# Recognizing a helical face of pyruvate carboxylase subunit B with a nanobody

A helical surface that mixes hydrocarbon and aromatic side chains with carboxylates and amides poses a double problem: a partner must cover the nonpolar groups while compensating the polar ones for the water they lose. The target here, pyruvate carboxylase subunit B from Archaeoglobales (possibly one domain of it), presented such a site to a nanobody. All structures and binding outcomes were computed, not measured.

Target sequence: MKLKDEIIKALEDFFRSAKDYRRVQWELDNIIYPYIGNYIANGYLTKEEGKEIFEFCEKKLKELKNQGVQPSSS

Starting nanobody: EVQLVESGGGLVQPGGSLTLSCAASGFRFVFAIMAWYRQAPGKKRELVAGILLGSVLKYDDSVKGRFTISRDNAKNSVYLQMNSLRAEDTAVYYCARDLDGRLRAEYAVWGQGTLVTVSS

Co-folded model of the target and the binder:
């Protein structure tokens, strides 16, 4: 499995467990995107592969925002 | 707090095998670049192998074909399978979290180390 595909698979798990849109946005900006940028800078990913991963994340973030993801309500 | 705890070291005869394990906690393990280094007496710590997710980034030439780095993200663990051990493999082996992506000792967070002695 290519590294890009492994990263997307791990990100699917990250987004699936998401409970708070603002926390997810913070983790993307401060943790995940810096890791992806570092992988590109060090040649572990191509710029095109990195772009695909960023686009995947932004799509998922938009989906969470549109779903109104909130702490569980009962 | 970041913790890396190595285990599995010991005394082994030349040609033998050992599996080292590293339990990690205190950080988002799945995206971290993880590595094994070793330090023989009187020498600098040297990279043995590095891994990102399920993809091996590098093996030192001296261990290529004999050692295998792997990880289990569900267990937050990194492993080093060492086969065909030689006296020159005698060292303290350190699990490390790489910080800058370049697999450089100056930019890593370290465990306590586990001693591997290869002796007849």
């Amino acid at each position: 499995m290519k590294l890009k595909d492994e990263i997307i698979k791990a990100l699917e798990d990250f987004f699936r467990s998401a409970k708070d849109y603002r926390r997810v946005q913070w983790e993307l900006d401060n943790i995940i995107y810096p890791y992806i940028g570092n992988y590109i800078a060090n040649g572990y990913l191509t710029k095109e592969e990195g772009k695909e991963i960023f686009e995947f994340c932004e799509k998922k973030l938009k989906e969470l925002k549109n779903q109104g993801v909130q702490p569980s309500s009962s | 707090e970041v913790q890396l705890v190595e285990s599995g070291g010991g005394l082994v005869q030349p040609g033998g095998s050992l599996t080292l394990s590293c339990a990690a906690s205190g950080f988002r393990f799945v995206f971290a670049i993880m590595a094994w280094y070793r330090q023989a007496p009187g020498k600098k710590r040297e990279l043995v192998a590095g891994i990102l997710l399920g993809s091996v980034l590098k093996y030192d030439d001296s261990v290529k074909g004999r050692f295998t780095i792997s990880r289990d993200n569900a267990k937050n663990s990194v492993y080093l399978q060492m086969n065909s051990l030689r006296a020159e493999d005698t060292a303290v082996y350190y699990c490390a979290r790489d910080l800058d992506g370049r697999l450089r000792a100056e930019y890593a967070v370290w465990g306590q180390g586990t001693l591997v002695t290869v002796s007849s």

Numbering is sequential along each chain and follows no antibody scheme. Residues belong to the binder unless marked as the target's. Each mutant was made from, and compared with, the best design so far, the incumbent.

## 1. G101L

G101L was predicted to reduce binding sharply relative to the starting design, which remained the incumbent. In CDR3, the G101 backbone had hydrogen-bonded to target Y44. The mutant had no reliable pose, so crowding by leucine could only be inferred.

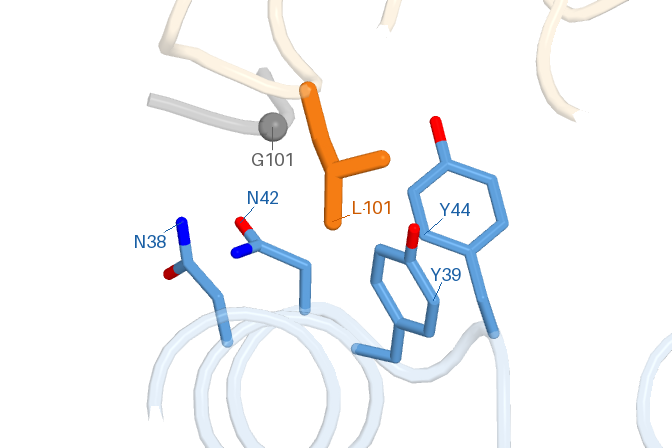
G101L beside target N38, Y39, N42 and Y44, with the old side chain gray, the new one orange and target residues blue. Each close-up shows one of several predicted models, with close polar atoms joined by dashes; the discussion ignores those that don't recur across predictions.

## 2. L52F, L53D, L57Y

With L52F, L53D and L57Y, predicted binding moved steeply downward. These CDR2 leucines had together covered target L3, E6, I7, Y39 and Y44. Placing aspartate near target E6 might have caused repulsion, but no trustworthy pose emerged and no single swap could be blamed.

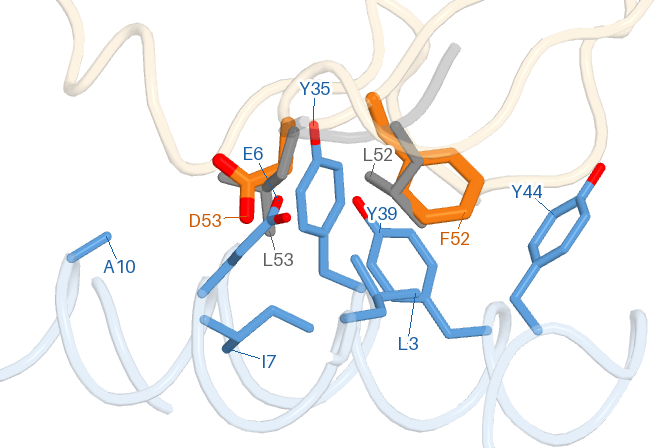
L52F and L53D with target L3, E6, I7, Y39 and Y44.

## 3. G54N, D100N

The predicted affinity of the G54N, D100N mutant came out ahead, making it the incumbent. N54 kept the backbone hydrogen bond to target E6, and S55 gained packing against target L3. N100 retained its backbone bond to target N42 but lost that to target N38. Neither swap's contribution was isolated.

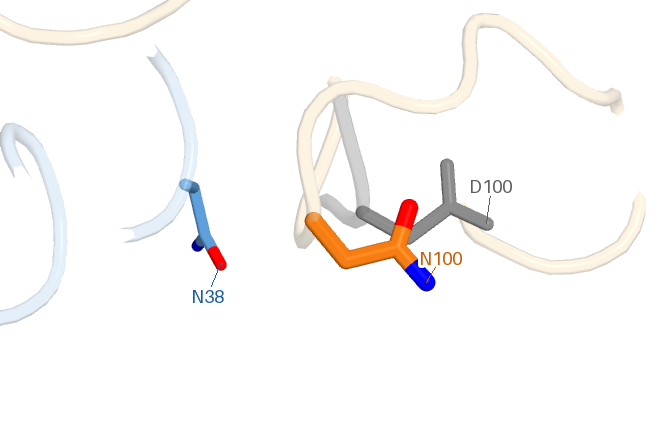
D100N beside target N38.

## 4. L53N, N100Y

The expected effect of L53N with N100Y was much weaker binding. Position 53 traded packing against target E6 and I7 for a hydrogen bond to the backbone of that glutamate, while Y100 preserved the backbone bond to target N42. Lost nonpolar cover was a plausible cause, though tyrosine's bulk may have contributed.

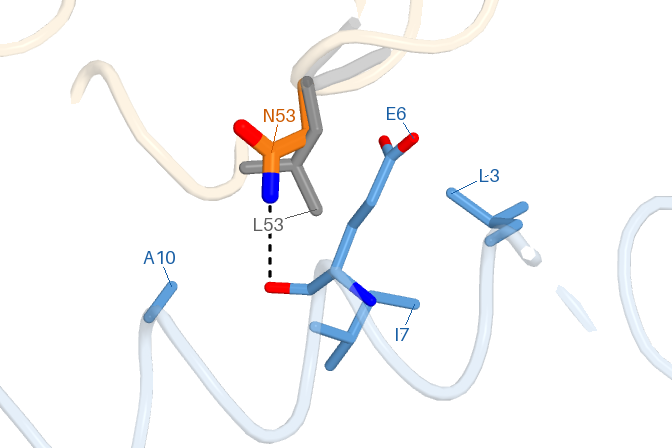
L53N with target L3, E6, I7 and A10.

## 5. L53F, S55T, L99H

L53F, S55T and L99H gave a better predicted binder, and all three were carried forward. Where leucine had reached target E6 and I7, F53 also lay against target L3, A10 and Y39. T55 lost serine's hydrogen bond to target E6, but N54 gained packing and another bond there. H99 only grazed target N38. The ring's broader coverage offered a likely, though unisolated, explanation.

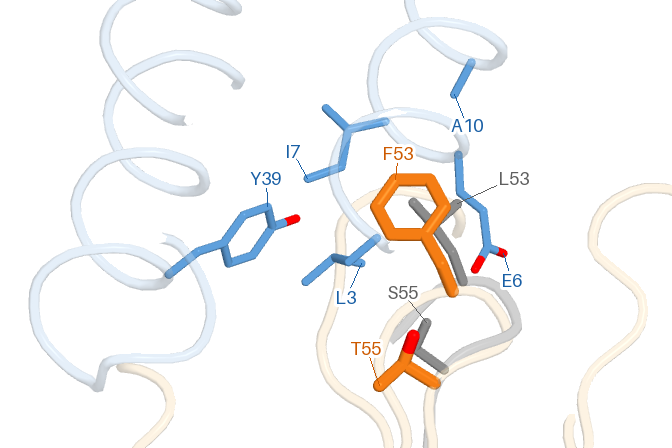
L53F and S55T with target L3, E6, I7, A10 and Y39.

## 6. R28Y, N54K, L57K

R28Y, N54K and L57K did essentially nothing to predicted binding and were not kept. In CDR1, Y28 replaced the salt bridge to target E27 with a hydrogen bond and packing. K54 held target E6 only by a backbone bond, and K57 let go of target Y44. New contacts from T55 to target E6 and V56 to target L3 may have compensated.

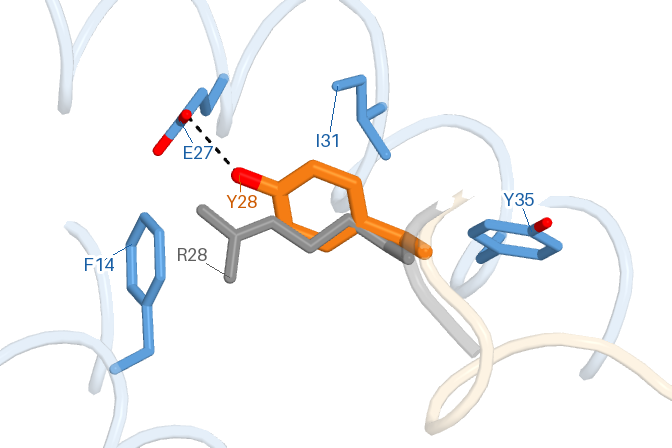
R28Y with target F14, E27, I31 and Y35.

## 7. G101A

For G101A, the direction of modelled binding was sharply downward. Alanine kept the backbone bond to target Y44 and added packing against target N38 and N42, so lost contacts did not explain the result. Even a methyl group may have crowded the site or strained a loop conformation suited to glycine.

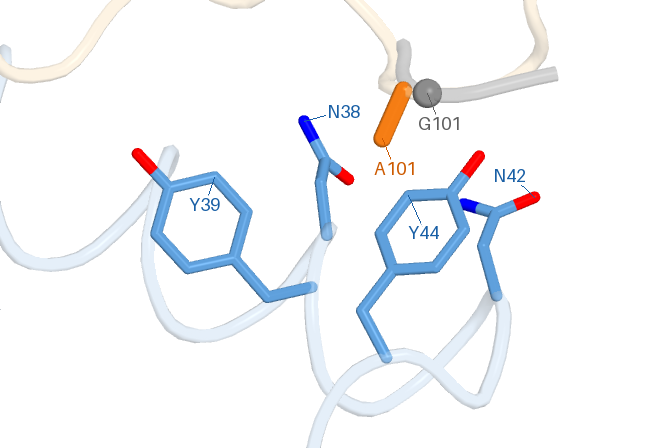
G101A with target N38, Y39, N42 and Y44.

## 8. L57Y, H99Y, N100T

The computed affinity of the L57Y, H99Y, N100T mutant came out behind the incumbent's. Y99 gained a backbone bond to target N38, and T100 kept the one to target N42. However, neither Y57 nor I33 now packed against target Y44, and N54 lost its extra contacts with target E6. Those losses apparently outweighed the gains.

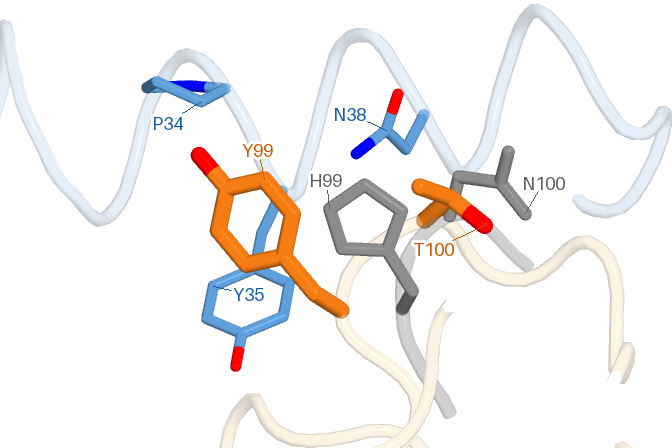
H99Y and N100T with target P34, Y35 and N38.

## 9. T55K, R102T

T55K with R102T was expected to make binding neither stronger nor weaker, so the incumbent stayed. K55 rested against target L3, while T102, like arginine before it, merely brushed target N42. Both positions seemed peripheral enough to tolerate altered charge.

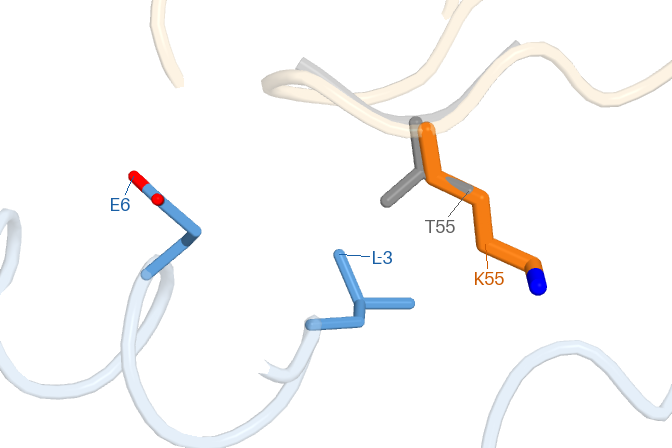
T55K beside target L3 and E6.

## 10. I33T

I33T made a far poorer predicted binder than the incumbent. Isoleucine had packed against target Y39 and Y44, whereas threonine formed hydrogen bonds to target Y39. Such bonds must compete with water, and probably could not repay the loss of hydrocarbon contact with the tyrosines.

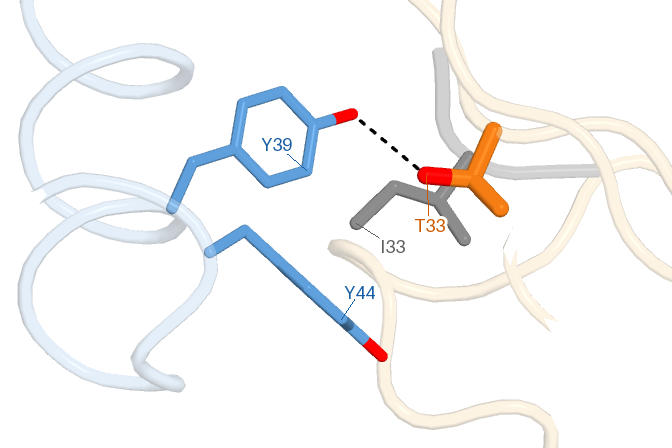
I33T beside target Y39 and Y44.

## 11. F31L, N100F, L103F

Together, F31L, N100F and L103F greatly reduced predicted binding and left no dependable pose. F31 had sat among target A10, L11, I32 and Y35, its backbone bonded to target Y39. Leucine may have underfilled that space, but the new CDR3 rings, at positions formerly near target N42 and Y44, could also have interfered.

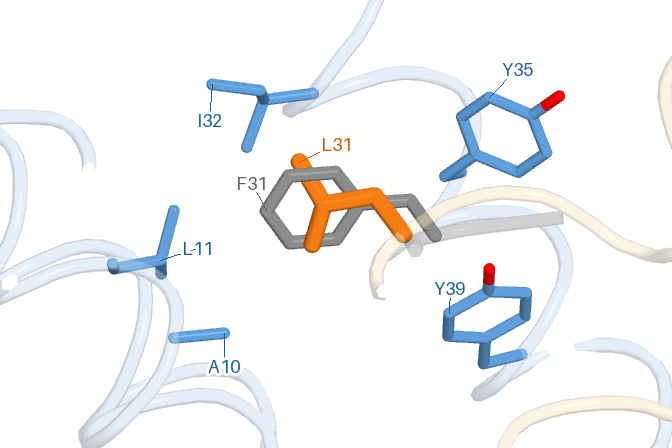
F31L with target A10, L11, I32, Y35 and Y39.

## 12. L52Y

L52Y sent computed binding steeply downward. Leucine had fitted among target L3, Y39 and Y44, and the mutant could not be placed with confidence. Alongside the earlier mutant containing L52F, this suggested a space ill-shaped for an aromatic ring.

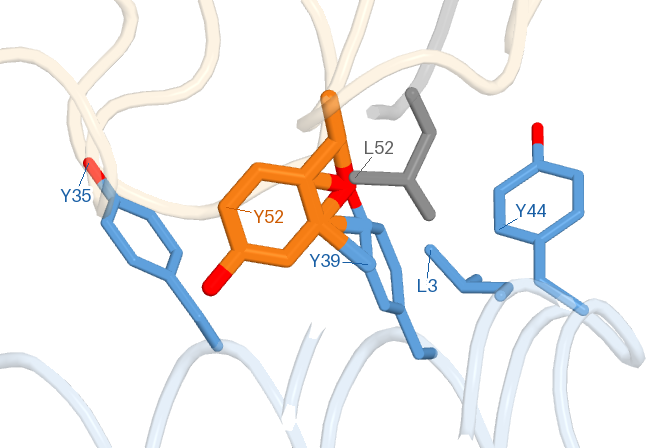
L52Y with target L3, Y35, Y39 and Y44.

## 13. R28D, A32L

The modelled affinity of the R28D, A32L mutant fell behind the incumbent's. D28 lost the salt bridge to target E27 and the packing against target F14, and barely reached target I31. L32 gained packing against target Y35, perhaps too little to offset a short, acidic side chain near the target's glutamate.

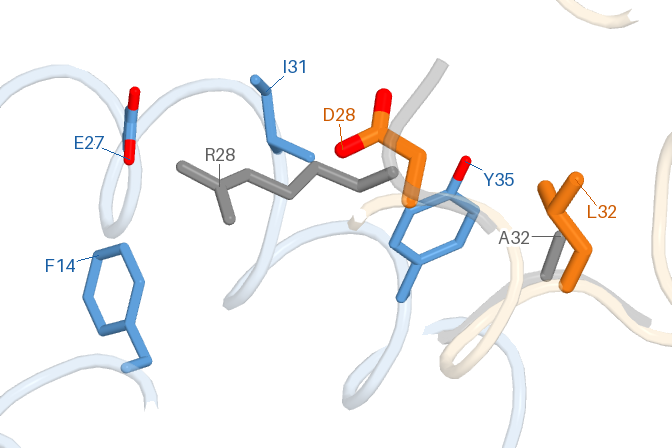
R28D and A32L with target F14, E27, I31 and Y35.

## 14. T55L, G101V

The predicted effect of T55L with G101V was much weaker binding, without a credible pose. T55 had only skimmed target L3 and E6, while G101 had bonded to target Y44. Given the leucine and alanine results at 101, branched valine was the likelier cause.

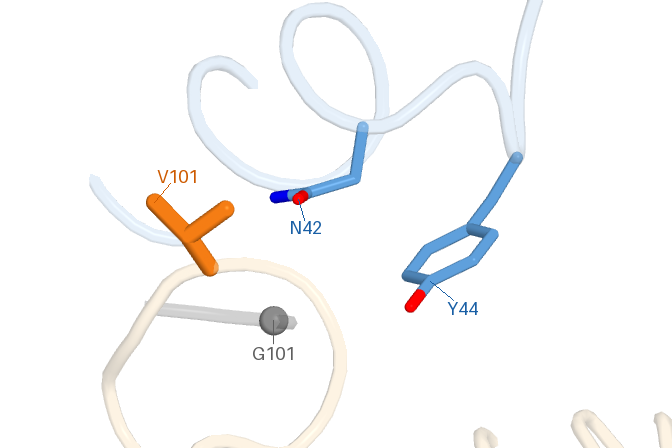
G101V, laid onto the earlier design's pose, with target N42 and Y44.

## 15. A105P

A105P yielded a better predicted binder and became part of the incumbent. Neither residue touched the target steadily, so contacts did not explain the gain. Proline restricts backbone rotation and may have steadied CDR3.

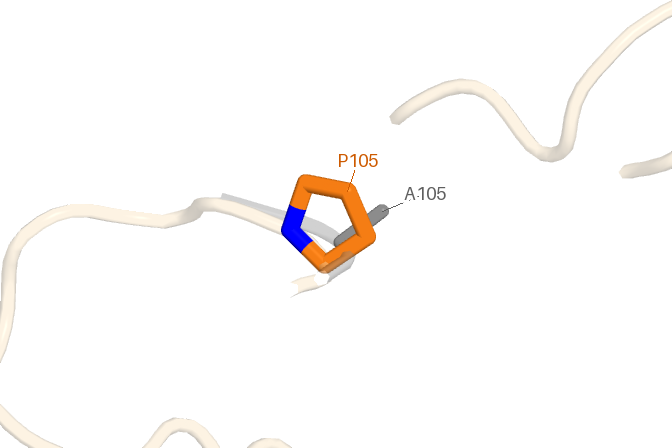
A105P, with no target residue close enough to be drawn.

## 16. F31V, L57F

F31V and L57F cut predicted binding severely, and no reliable pose remained. Valine offered much less surface to the hollow formed by target A10, L11, I32 and Y35, while F57 replaced a leucine that had lain against target Y44. Shrinking F31 was again suspect, but again not tested alone.

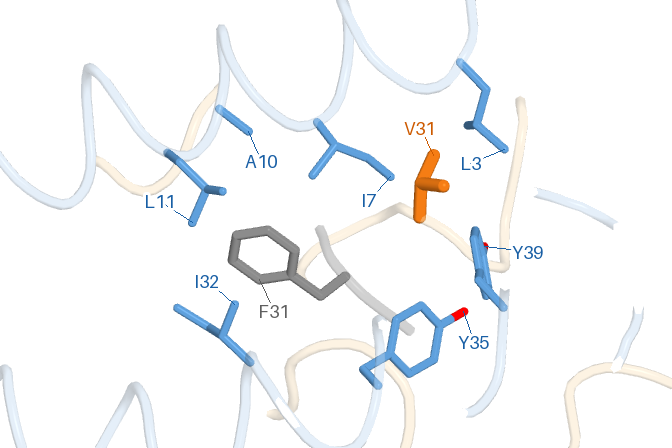
F31V with target A10, L11, I32, Y35 and Y39.

## 17. A32S, I33L

With A32S and I33L, modelled binding moved far downward. S32 remained a marginal contact. L33 made a backbone bond to target Y39 but lost the packing against target Y39 and Y44, and L52 also lost target Y44. Since leucine is similarly nonpolar, isoleucine's shape probably mattered, although A32S could have contributed.

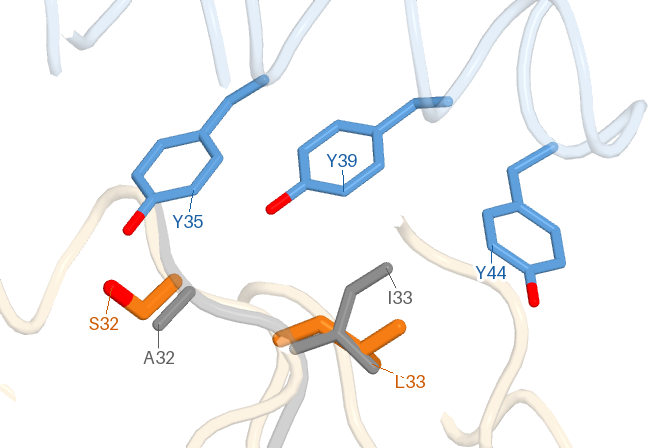
I33L and A32S with target Y35, Y39 and Y44.

## 18. A108S

The predicted affinity of the A108S mutant came out even, and the incumbent was retained. This CDR3 position made no lasting target contact with either side chain, consistent with its indifference to a hydroxyl.

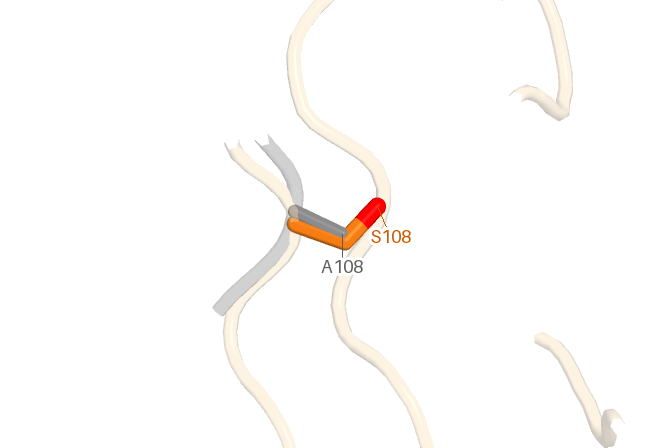
A108S, with no target residue near enough to be drawn.

## What the site asked of a binder

The best design was mutant 15, carrying L53F, G54N, S55T, L99H, D100N and A105P. It was predicted to bind far better than the start, with a confidently modelled interface.

Final nanobody: EVQLVESGGGLVQPGGSLTLSCAASGFRFVFAIMAWYRQAPGKKRELVAGILFNTVLKYDDSVKGRFTISRDNAKNSVYLQMNSLRAEDTAVYYCARDHNGRLRPEYAVWGQGTLVTVSS

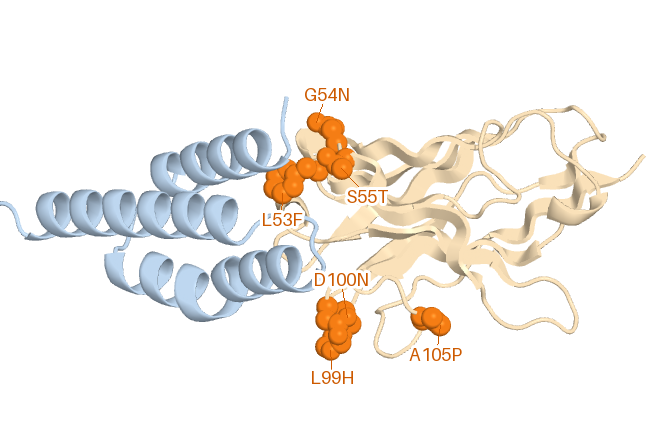
The final complex, with the target pale blue, the binder pale orange and side chains that differ from the start as orange spheres.

The predictions favored a closely fitted nonpolar core: phenylalanine at 31 against target A10, L11, I32 and Y35, isoleucine at 33 and leucine at 52 against target Y39 and Y44, and phenylalanine at 53 along the target's first helix. The evidence for both phenylalanines came from combined swaps.

Around that core, the favored design paired R28 with target E27, N54 with target E6, and L57 with target Y44, although these three could be replaced together without predicted loss. CDR3 supplied backbone bonds from N100 and G101 to target N42 and Y44, and fared best with glycine at 101 and proline at 105.

The predictions argued against adding a side chain at 101, an aromatic ring at 52, or a polar or differently branched residue at 33. Less directly, they disfavored smaller residues at 31, small polar ones at 53 and an acid at 28. Above all, they favored keeping fitted nonpolar packing over trading it for hydrogen bonds.